Side-chain replacements in an antibody against a putative tail fiber protein

The starting design is an antibody Fv modelled against a putative tail fiber protein from Lachnospiraceae that contains a gp53-like C-terminal domain. The target sequence may cover just one domain.

Target: MLIFVIFNYIKYKKNAELNHNLGFEYGVDDNRYYKKYNNGLLEMWGSVVIDKSSGYGTITFPMDYANKAFRVFATQCYNSSAVPVMICSAQQQSTSTCIIYGRTHDGKTPSVNTTVWWNSIGYWKV

Starting design: VH: QVQLKQSGPGLVQPSQSLSITCTVSGFSLTQYGVHWVRQSPGKGLEWLGVILSNGETKYNTPFTSRLSINKDNSKSQVFFKMNSLQSNDTAIYYCARPYTLTRYAFAYWGQGTLVTVSA VL: DILLTQSPVILSVSPGERVSFSCRASQSVEIYLHWYQQRTNGSPRLLIKYASQSMDGIPSRFSGSGSGTDFTLSINSVESEDIADYYCQQDVNGLATFGAGTKLELK

The predicted pose of the binder on its target:
């Protein structure tokens, strides 16, 4: 009982210190959003257009990740027309950029230039 | 809309100091750094330095002893000062803002200030 | 220090021709190579960032390619408004370095 109570108290104090140290800077750069945490975490999000001819668009981050270990998630911005659903994939190109590919379920490029929303997470320092 | 407007003297005597003010609008000096670039017939485009969003400065090596960049965030003004001008300092001086917060792709430029160092 | 070498110094072409501007770095700059256009009496205008990404409002006839040390700016059909000087610039190592430029002129 006492050992379990002490262990849970130590765990609680560590979580409280982590939460206290998660101060961040928030901003917008050309409709691209960032949340830069003091502990080194970085989240960024925005939109990018998938070009109908090439089937991709390139994200230019408002600031650099420390390395290419960041992850990007993207989904089609549906705007109420009968536009076919598109699947997105992401390729880290550099610490400053990420390529988003868009394809319909049958592997074709979109019929029109198509906006996707993206979200990313990684580190600005390690 | 991002704009950078420059003011300052165009004619400077040898060995005197050059002062140029860059007044910015459409962005905050607490978010973006402002860079200085000159263009001369002899050396083309030369990056001179930057004042970063946090107020730190970085100067290109040949200019470290005579270049001073300061700012007033509340007035949206950046102050460029270079001492001991010689005739080869005759150039067009620009302030510029990068496209992102961390890289130096200069998307926005001031109109330039022609500085002539007379004999 | 990273040196950028632009070639040729002058390009003379007829309207409608394809032209290519070369920029070579003395060491790798990865994709961090940017292209500028400067018309007479104008400030530099950022055309292409990160080797290949066109800025908004740049005509589609402009394109950039390359990575590492060898970079190319291309105009696939030159127009009279394209008469200008063209500069490359790198930003690796927390510094900015410009090439000496290539002058584009019409025959």
């Amino acid at each position: 009982m006492l050992i379990f109570v002490i262990f849970n108290y130590i765990k609680y104090k560590k979580n409280a210190e982590l939460n206290h140290n998660l101060g961040f800077e928030y901003g917008v750069d050309d409709n691209r959003y960032y949340k830069k945490y003091n502990n080194g975490l970085l989240e960024m999000w925005g939109s990018v257009v998938i070009d109908k001819s090439s089937g991709y668009g390139t994200i230019t981050f408002p600031m650099d990740y420390a390395n290419k270990a960041f992850r990007v998630f993207a989904t089609q911005c549906y705007n109420s027309s009968a536009v076919p659903v598109m699947i997105c994939s992401a390729q880290q190109q550099s610490t400053s950029t990420c390529i988003i590919y868009g394809r319909t379920h049958d592997g074709k490029t979109p019929s029109v230039n198509t906006t996707v929303w993206w979200n990313s997470i990684g580190y600005w320092k390690v | 809309q991002v704009q950078l407007k420059q003011s300052g003297p165009g004619l400077v005597q040898p060995s005197q100091s050059l002062s140029i003010t860059c007044t910015v609008s459409g962005f905050s000096l607490t978010q973006y750094g402002v860079h200085w670039v000159r263009q001369s017939p002899g050396k083309g485009l030369e990056w001179l330095g930057v004042i970063l969003s946090n107020g730190e400065t970085k100067y290109n090596t040949p200019f470290t002893s005579r270049l001073s960049i300061n700012k007033d965030n509340s007035k949206s003004q950046v102050f460029f000062k270079m001492n001991s001008l010689q005739s080869n300092d005759t150039a067009i001086y620009y302030c510029a803002r990068p496209y992102t917060l961390t890289r130096y792709a200069f998307a926005y430029w001031g109109q330039g200030t022609l500085v002539t160092v007379s004999a | 220090d990273i040196l950028l070498t632009q070639s040729p110094v002058i390009l003379s072409v007829s309207p409608g021709e394809r032209v290519s501007f070369s920029c070579r770095a003395s060491q790798s700059v990865e994709i961090y190579l940017h292209w500028y256009q400067q018309r007479t009496n104008g400030s530099p205008r950022l055309l292409i960032k990160y080797a290949s990404q066109s800025m908004d409002g740049i005509p589609s006839r402009f394109s950039g390619s390359g990575s590492g040390t060898d970079f190319t700016l291309s105009i696939n059909s030159v127009e009279s408004e394209d008469i200008a000087d063209y500069y490359c610039q790198q930003d690796v190592n927390g510094l900015a370095t410009f090439g000496a430029g290539t002058k584009l002129e019409l025959k």

H: and L: mark the binder's heavy and light chains, unprefixed residues are the target's, and numbering runs sequentially along each chain. However believable they look, all structures and binding effects here are computed, not measured.

CDR-H3 lies along the target from H:Y99, beside D30, R32 and T60, to H:R103, at D64. CDR-H1 meets V28, D29 and Y34, while the light chain covers T58, T60 and S94 through T97.

1. Say we engineer H:Q31F and H:T100E into the binder: gain, loss or no real change? A large predicted loss. In CDR-H1, H:Q31 hydrogen-bonds to Y34 and the V28 backbone, which phenylalanine's ring cannot do. Glutamate puts a charge where H:T100 rests against nonpolar P62. The candidate has no reliable pose, so these explanations are inferences.

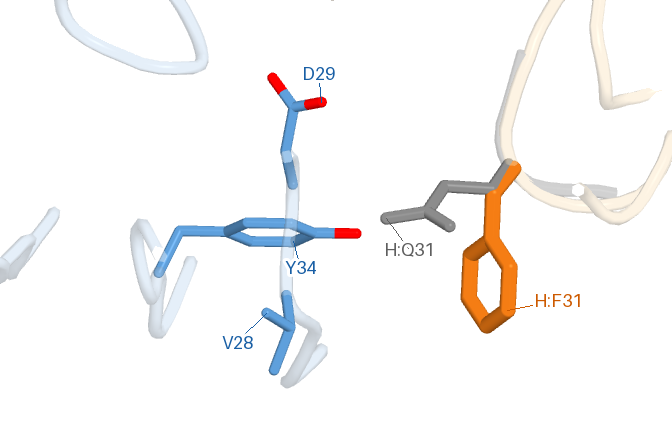
H:Q31F is overlaid on the earlier pose near V28, D29 and Y34, with the old side chain gray, the new one orange and target residues blue. Here and below, any dashes link polar atoms that lie close in one sampled model; the text goes by what most predictions agree on, which may be fewer bonds.

2. Do H:R97Y and H:T102R strengthen the hold on the target? No, predicted binding gets much weaker. In CDR-H3, H:R97 only grazes D29, but H:T102 sits against M63 and hydrogen-bonds to both the backbone and side chain of D64. Arginine may be too long to reproduce that fit, despite its complementary charge. The candidate's placement is uncertain.

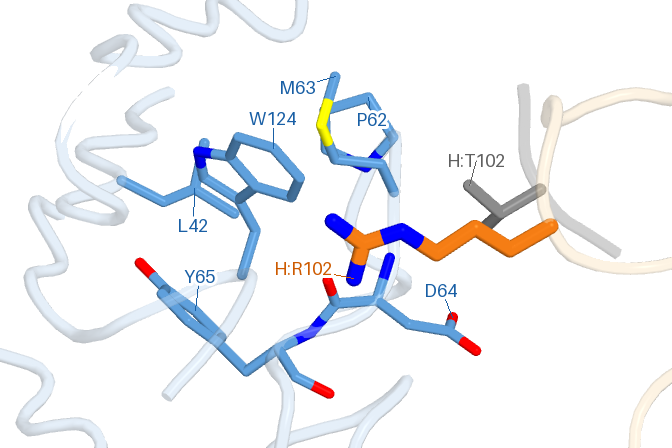
H:T102R is overlaid on the earlier pose near P62, M63 and D64.

3. What would you expect H:T102N and H:R103N to do to binding? Probably weaken it greatly, with no dependable pose predicted. Asparagine can form hydrogen bonds, but it lacks both the branched shape of H:T102 and the positive charge that H:R103 pairs with D64. The pair likely loosens the grip on this target loop.

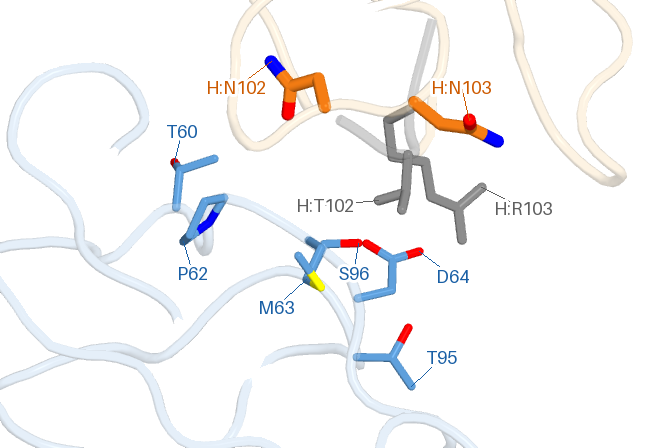
H:T102N and H:R103N are overlaid on the earlier pose near M63 and D64.

4. What happens when the binder carries H:Y32W and L:G94K? Predicted binding improves greatly, making this the best design so far. In CDR-H1, tryptophan still lies against D29 but gives up tyrosine's hydrogen bond to it. H:R97 now forms a salt bridge with D29, perhaps more than compensating, and H:T102 adds contact with D64. Meanwhile, H:Q31 loses its bond to V28, and L:D56 comes near the similarly charged D30. Neither residue at L:94, in CDR-L3, touches the target steadily, but the two replacements are not tested separately.

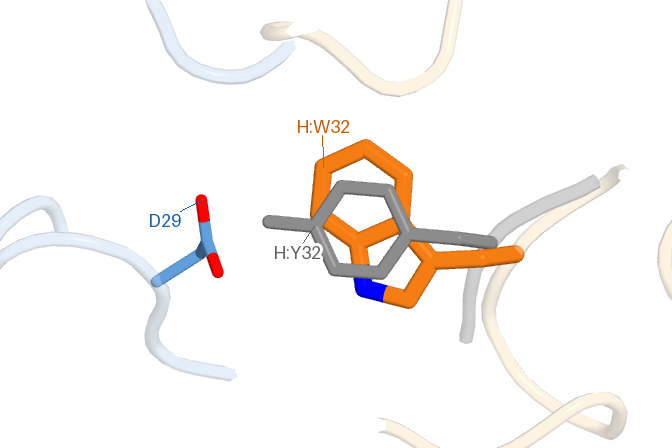
H:Y32W is shown beside D29.

5. Would a candidate with H:W32G and H:Y99H bind better or worse than the best design so far? Much worse, by prediction, and its pose is unresolved. Glycine removes the ring resting on D29. H:Y99 lies against R32 and T60 and hydrogen-bonds to D30, a span that the shorter histidine may not cover.

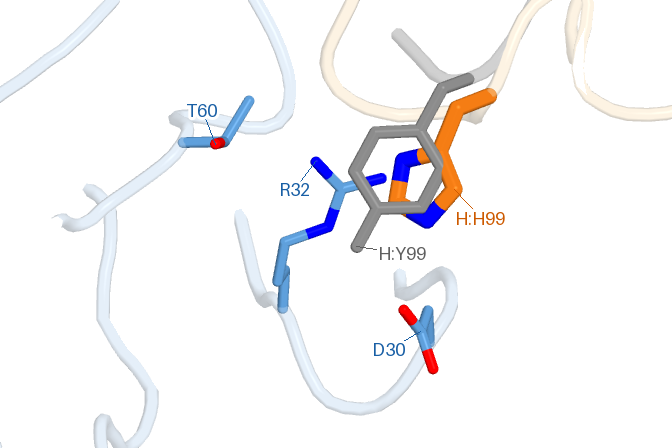
H:Y99H is overlaid on the earlier pose near D30, R32 and T60.

6. Do L:S52T and L:Q53S compromise binding? No, they are predicted to strengthen it, and both are carried forward. In CDR-L2, threonine brushes Q93, where L:S52 had no steady contact. L:Q53 lay against T58 and hydrogen-bonded to T60, whereas serine only skims them. These lighter contacts do not explain the gain.

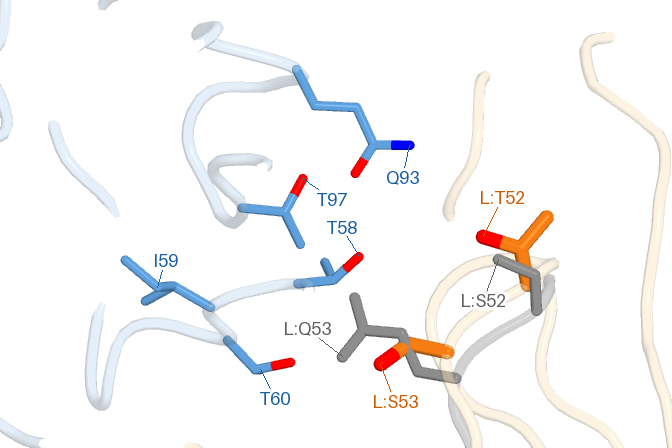
L:Q53S and L:S52T are shown near T58, T60 and Q93.

7. Suppose we introduce H:T102A and L:S53Y: does binding gain, lose or hold steady? It loses heavily in the prediction, with no settled pose. Alanine lacks the hydroxyl that H:T102 offers D64 and has less surface for M63. Tyrosine may also crowd the spot beside T58 and T60 where L:S53 makes only light contact.

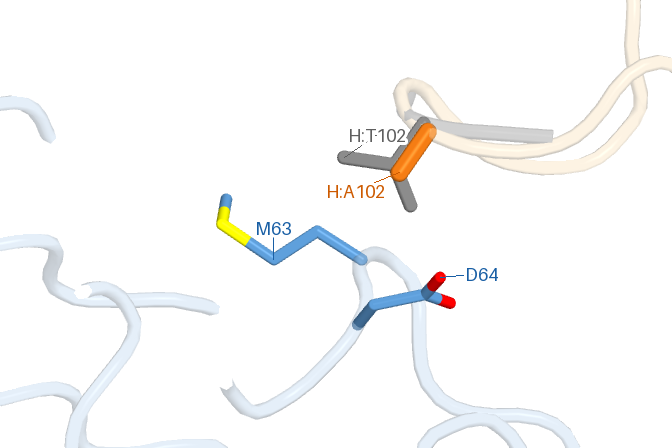
H:T102A is overlaid on the earlier pose near M63 and D64.

8. Do H:W32Y and H:Y99F tighten the binder's hold? No, computed binding is much weaker. Tyrosine at H:32 regains its hydrogen bond to D29, and H:Q31 regains its bond to V28. However, H:F99 keeps only the T60 contact, losing D30 and R32, and H:T102 loses some contact with D64. This suggests that the H:Y99 hydroxyl helps seat the loop, though undoing H:Y32W may also contribute.

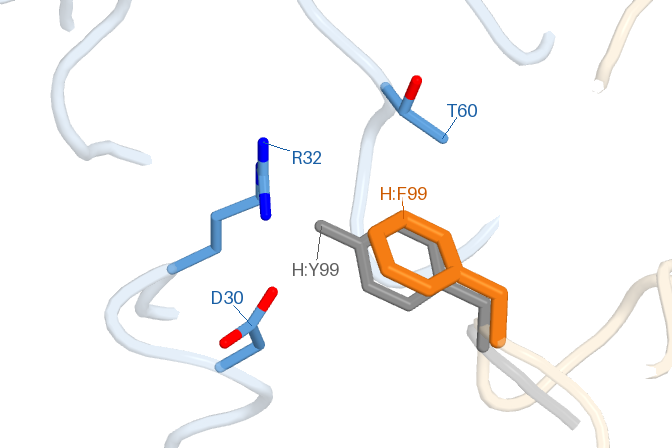
H:Y99F is shown near D30, R32 and T60.

9. What effect, if any, would you expect from H:Q31E and L:Y32K? Probably far weaker binding, and the model cannot place the candidate reliably. In CDR-L1, L:Y32 hydrogen-bonds to T95 and S96 and rests on the latter, a fit that flexible lysine may not match. Glutamate could keep H:Q31's bond to Y34, but brings negative charge toward the acidic D29 region.

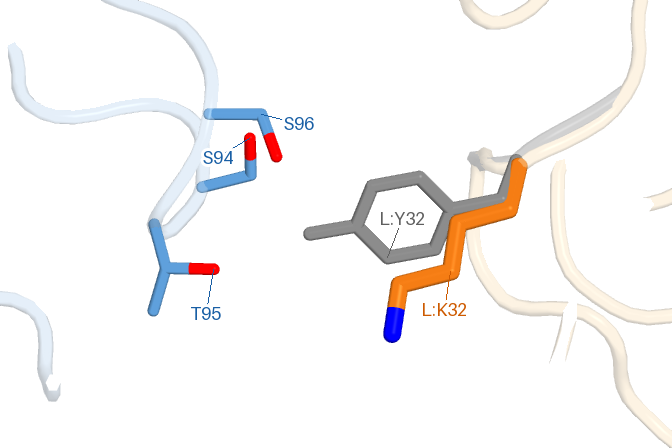
L:Y32K is overlaid on the earlier pose near S94, T95 and S96.

10. How does binding respond to H:R103N and L:S53W? Predicted binding deteriorates sharply, leaving no trustworthy pose. Asparagine cannot maintain H:R103's salt bridge with D64, and tryptophan adds considerable bulk beside T58 and T60. Both candidates carrying H:R103N fare badly, although each has a second replacement.

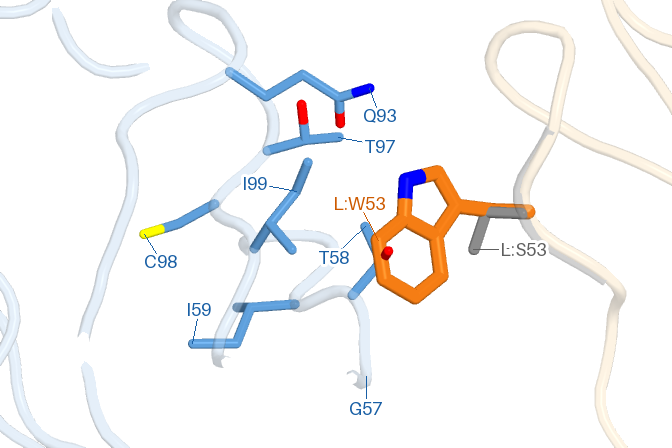
L:S53W is overlaid on the earlier pose near T58, Q93 and T97.

11. If you ordered the candidate with H:T100D and L:Y50K, should you expect better or worse binding? Much worse, according to the model, which finds no firm placement. Aspartate puts a charge where H:T100 meets P62. In CDR-L2, lysine replaces a ring spread across T60, S96 and T97, uncharged residues that offer it no salt bridge.

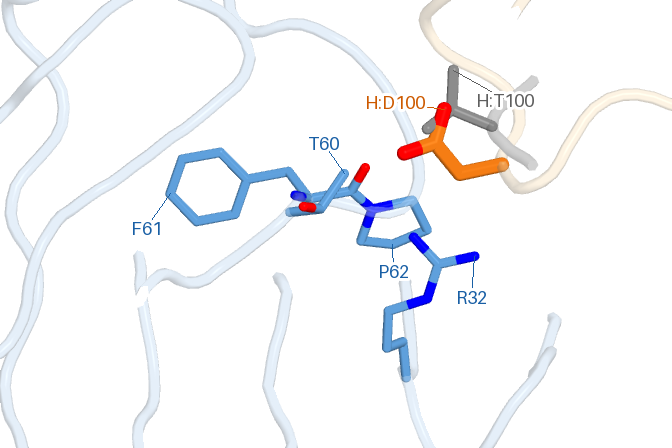
H:T100D is overlaid on the earlier pose near R32, T60 and P62.

12. Is binding compromised by H:T100F and L:Y32F? Yes, severely in the prediction, and the pose is uncertain. Phenylalanine at L:32 keeps the ring but loses the hydroxyl for bonding to T95 and S96. At H:100, a large neutral residue now joins two acidic ones among the losing candidates. The spot beside P62 may prefer something small and uncharged, but none of these replacements is isolated.

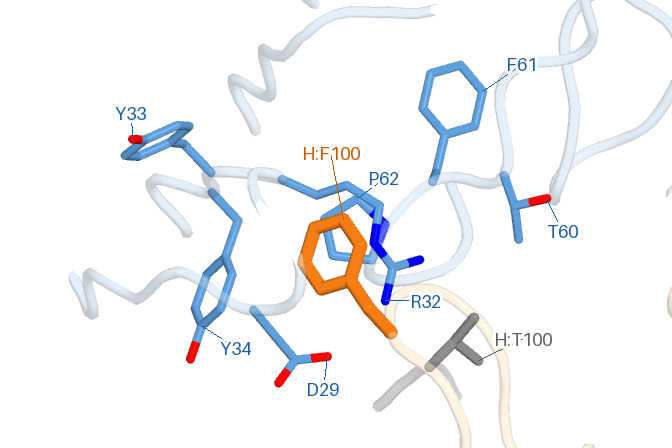
H:T100F is overlaid on the earlier pose near R32, Y34 and P62.

13. Say we build in H:W32N and L:T52W: gain, loss or little change? A large computed loss. L:W52 gains real contact with T58 and Q93, but H:N32 scarcely reaches D29. H:Q31 trades its bond to Y34 for one to V28, H:Y99 loses some contact with D30, and H:T100 leaves P62. Extra light-chain contact apparently cannot offset a looser heavy chain.

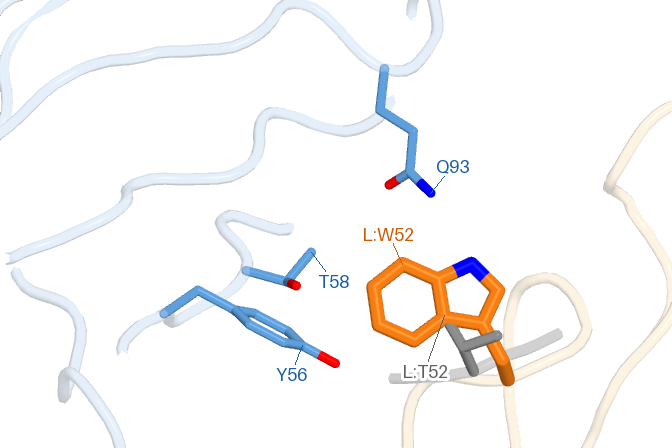
L:T52W is shown near Y56, T58 and Q93.

14. Do H:N54D and L:K49Y strengthen binding? Yes, predicted binding improves, and this becomes the best design so far. At framework position L:49, lysine simply lay against T60, while tyrosine also hydrogen-bonds to it. That plausibly suits a neutral, polar partner, even though the contacts of H:T100 with P62, L:I31 with S94 and L:Y50 with T60 are lost. H:54, in CDR-H2, has no steady contact before or after, though an indirect contribution remains possible.

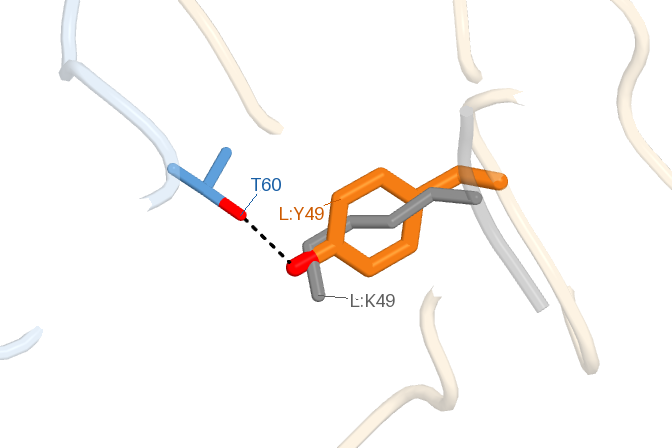
L:K49Y is shown beside T60.

15. What would you expect from H:Q31R and L:Y50N? Probably much weaker binding, with the computed pose in doubt. By now H:Q31 only grazes G27 and Y34, so arginine displaces little contact, though it needs more room. Asparagine removes the L:Y50 ring from S96 and T97, which may be the greater cost.

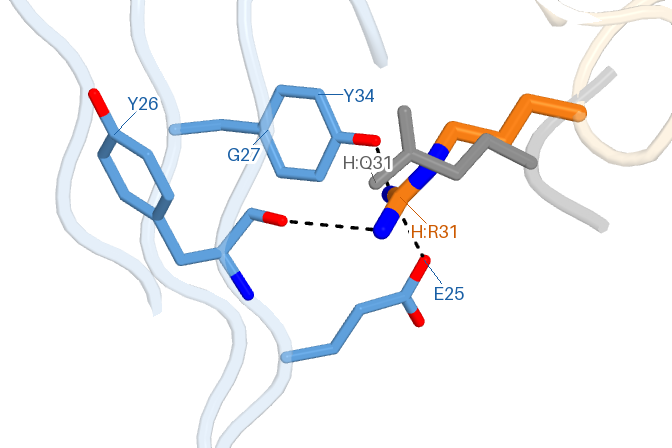
H:Q31R is shown near E25, G27 and Y34.

16. What happens to binding with H:R97S and H:L101S? It is predicted to fall steeply, with no stable placement. Serine at H:97 cannot form the salt bridge with D29. At H:101, it could keep the backbone hydrogen bond with P62, but lacks leucine's hydrophobic reach to Y34 and M63.

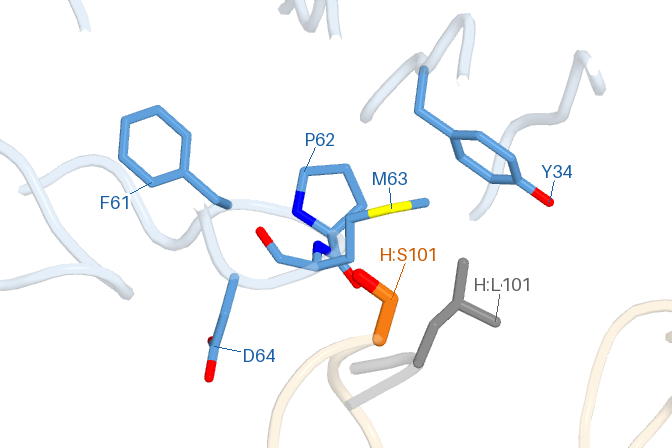
H:L101S is overlaid on the earlier pose near Y34, P62 and M63.

The best design overall is candidate 14, carrying H:Y32W, H:N54D, L:K49Y, L:S52T, L:Q53S and L:G94K. Its modelled interface is confident, and its predicted binding is far better than the starting design's.

Final design: VH: QVQLKQSGPGLVQPSQSLSITCTVSGFSLTQWGVHWVRQSPGKGLEWLGVILSDGETKYNTPFTSRLSINKDNSKSQVFFKMNSLQSNDTAIYYCARPYTLTRYAFAYWGQGTLVTVSA VL: DILLTQSPVILSVSPGERVSFSCRASQSVEIYLHWYQQRTNGSPRLLIYYATSSMDGIPSRFSGSGSGTDFTLSINSVESEDIADYYCQQDVNKLATFGAGTKLELK

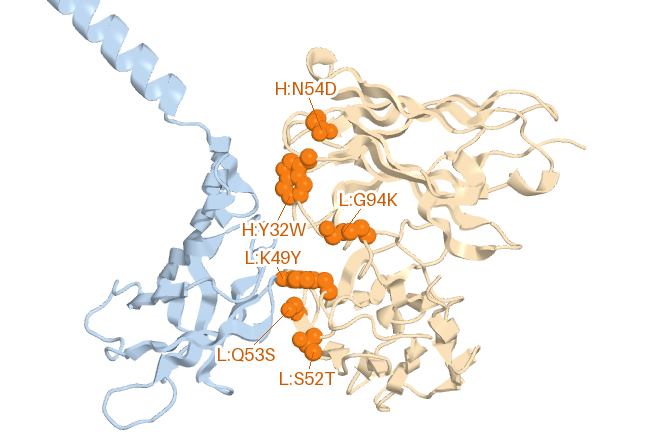
The whole final complex shows the target in pale blue, the binder in pale orange and side chains differing from the start as orange spheres.

What does this target want from a binder? The predictions favor a CDR-H3 that meets its acidic residues: arginines at H:97 and H:103 for D29 and D64, tyrosine at H:99 for D30, R32 and T60, and a small hydroxyl-bearing threonine at H:102 for M63 and D64. Hydrophobic leucine at H:101 fits against Y34 and M63, and tryptophan at H:32 covers D29.

On the light chain, they favor tyrosines against the threonine- and serine-rich surface: L:32 for T95 and S96, L:49 for T60, and L:50 for S96 and T97. Small polar residues suit L:52 and L:53. The closeness of L:D56 to D30 remains a possible source of repulsion.

The predictions discourage removing those hydroxyls, rings or salt bridges, placing acidic or bulky residues at H:100, and putting large aromatics at L:52 or L:53. Because every candidate changes two residues, each single-position preference remains an inference.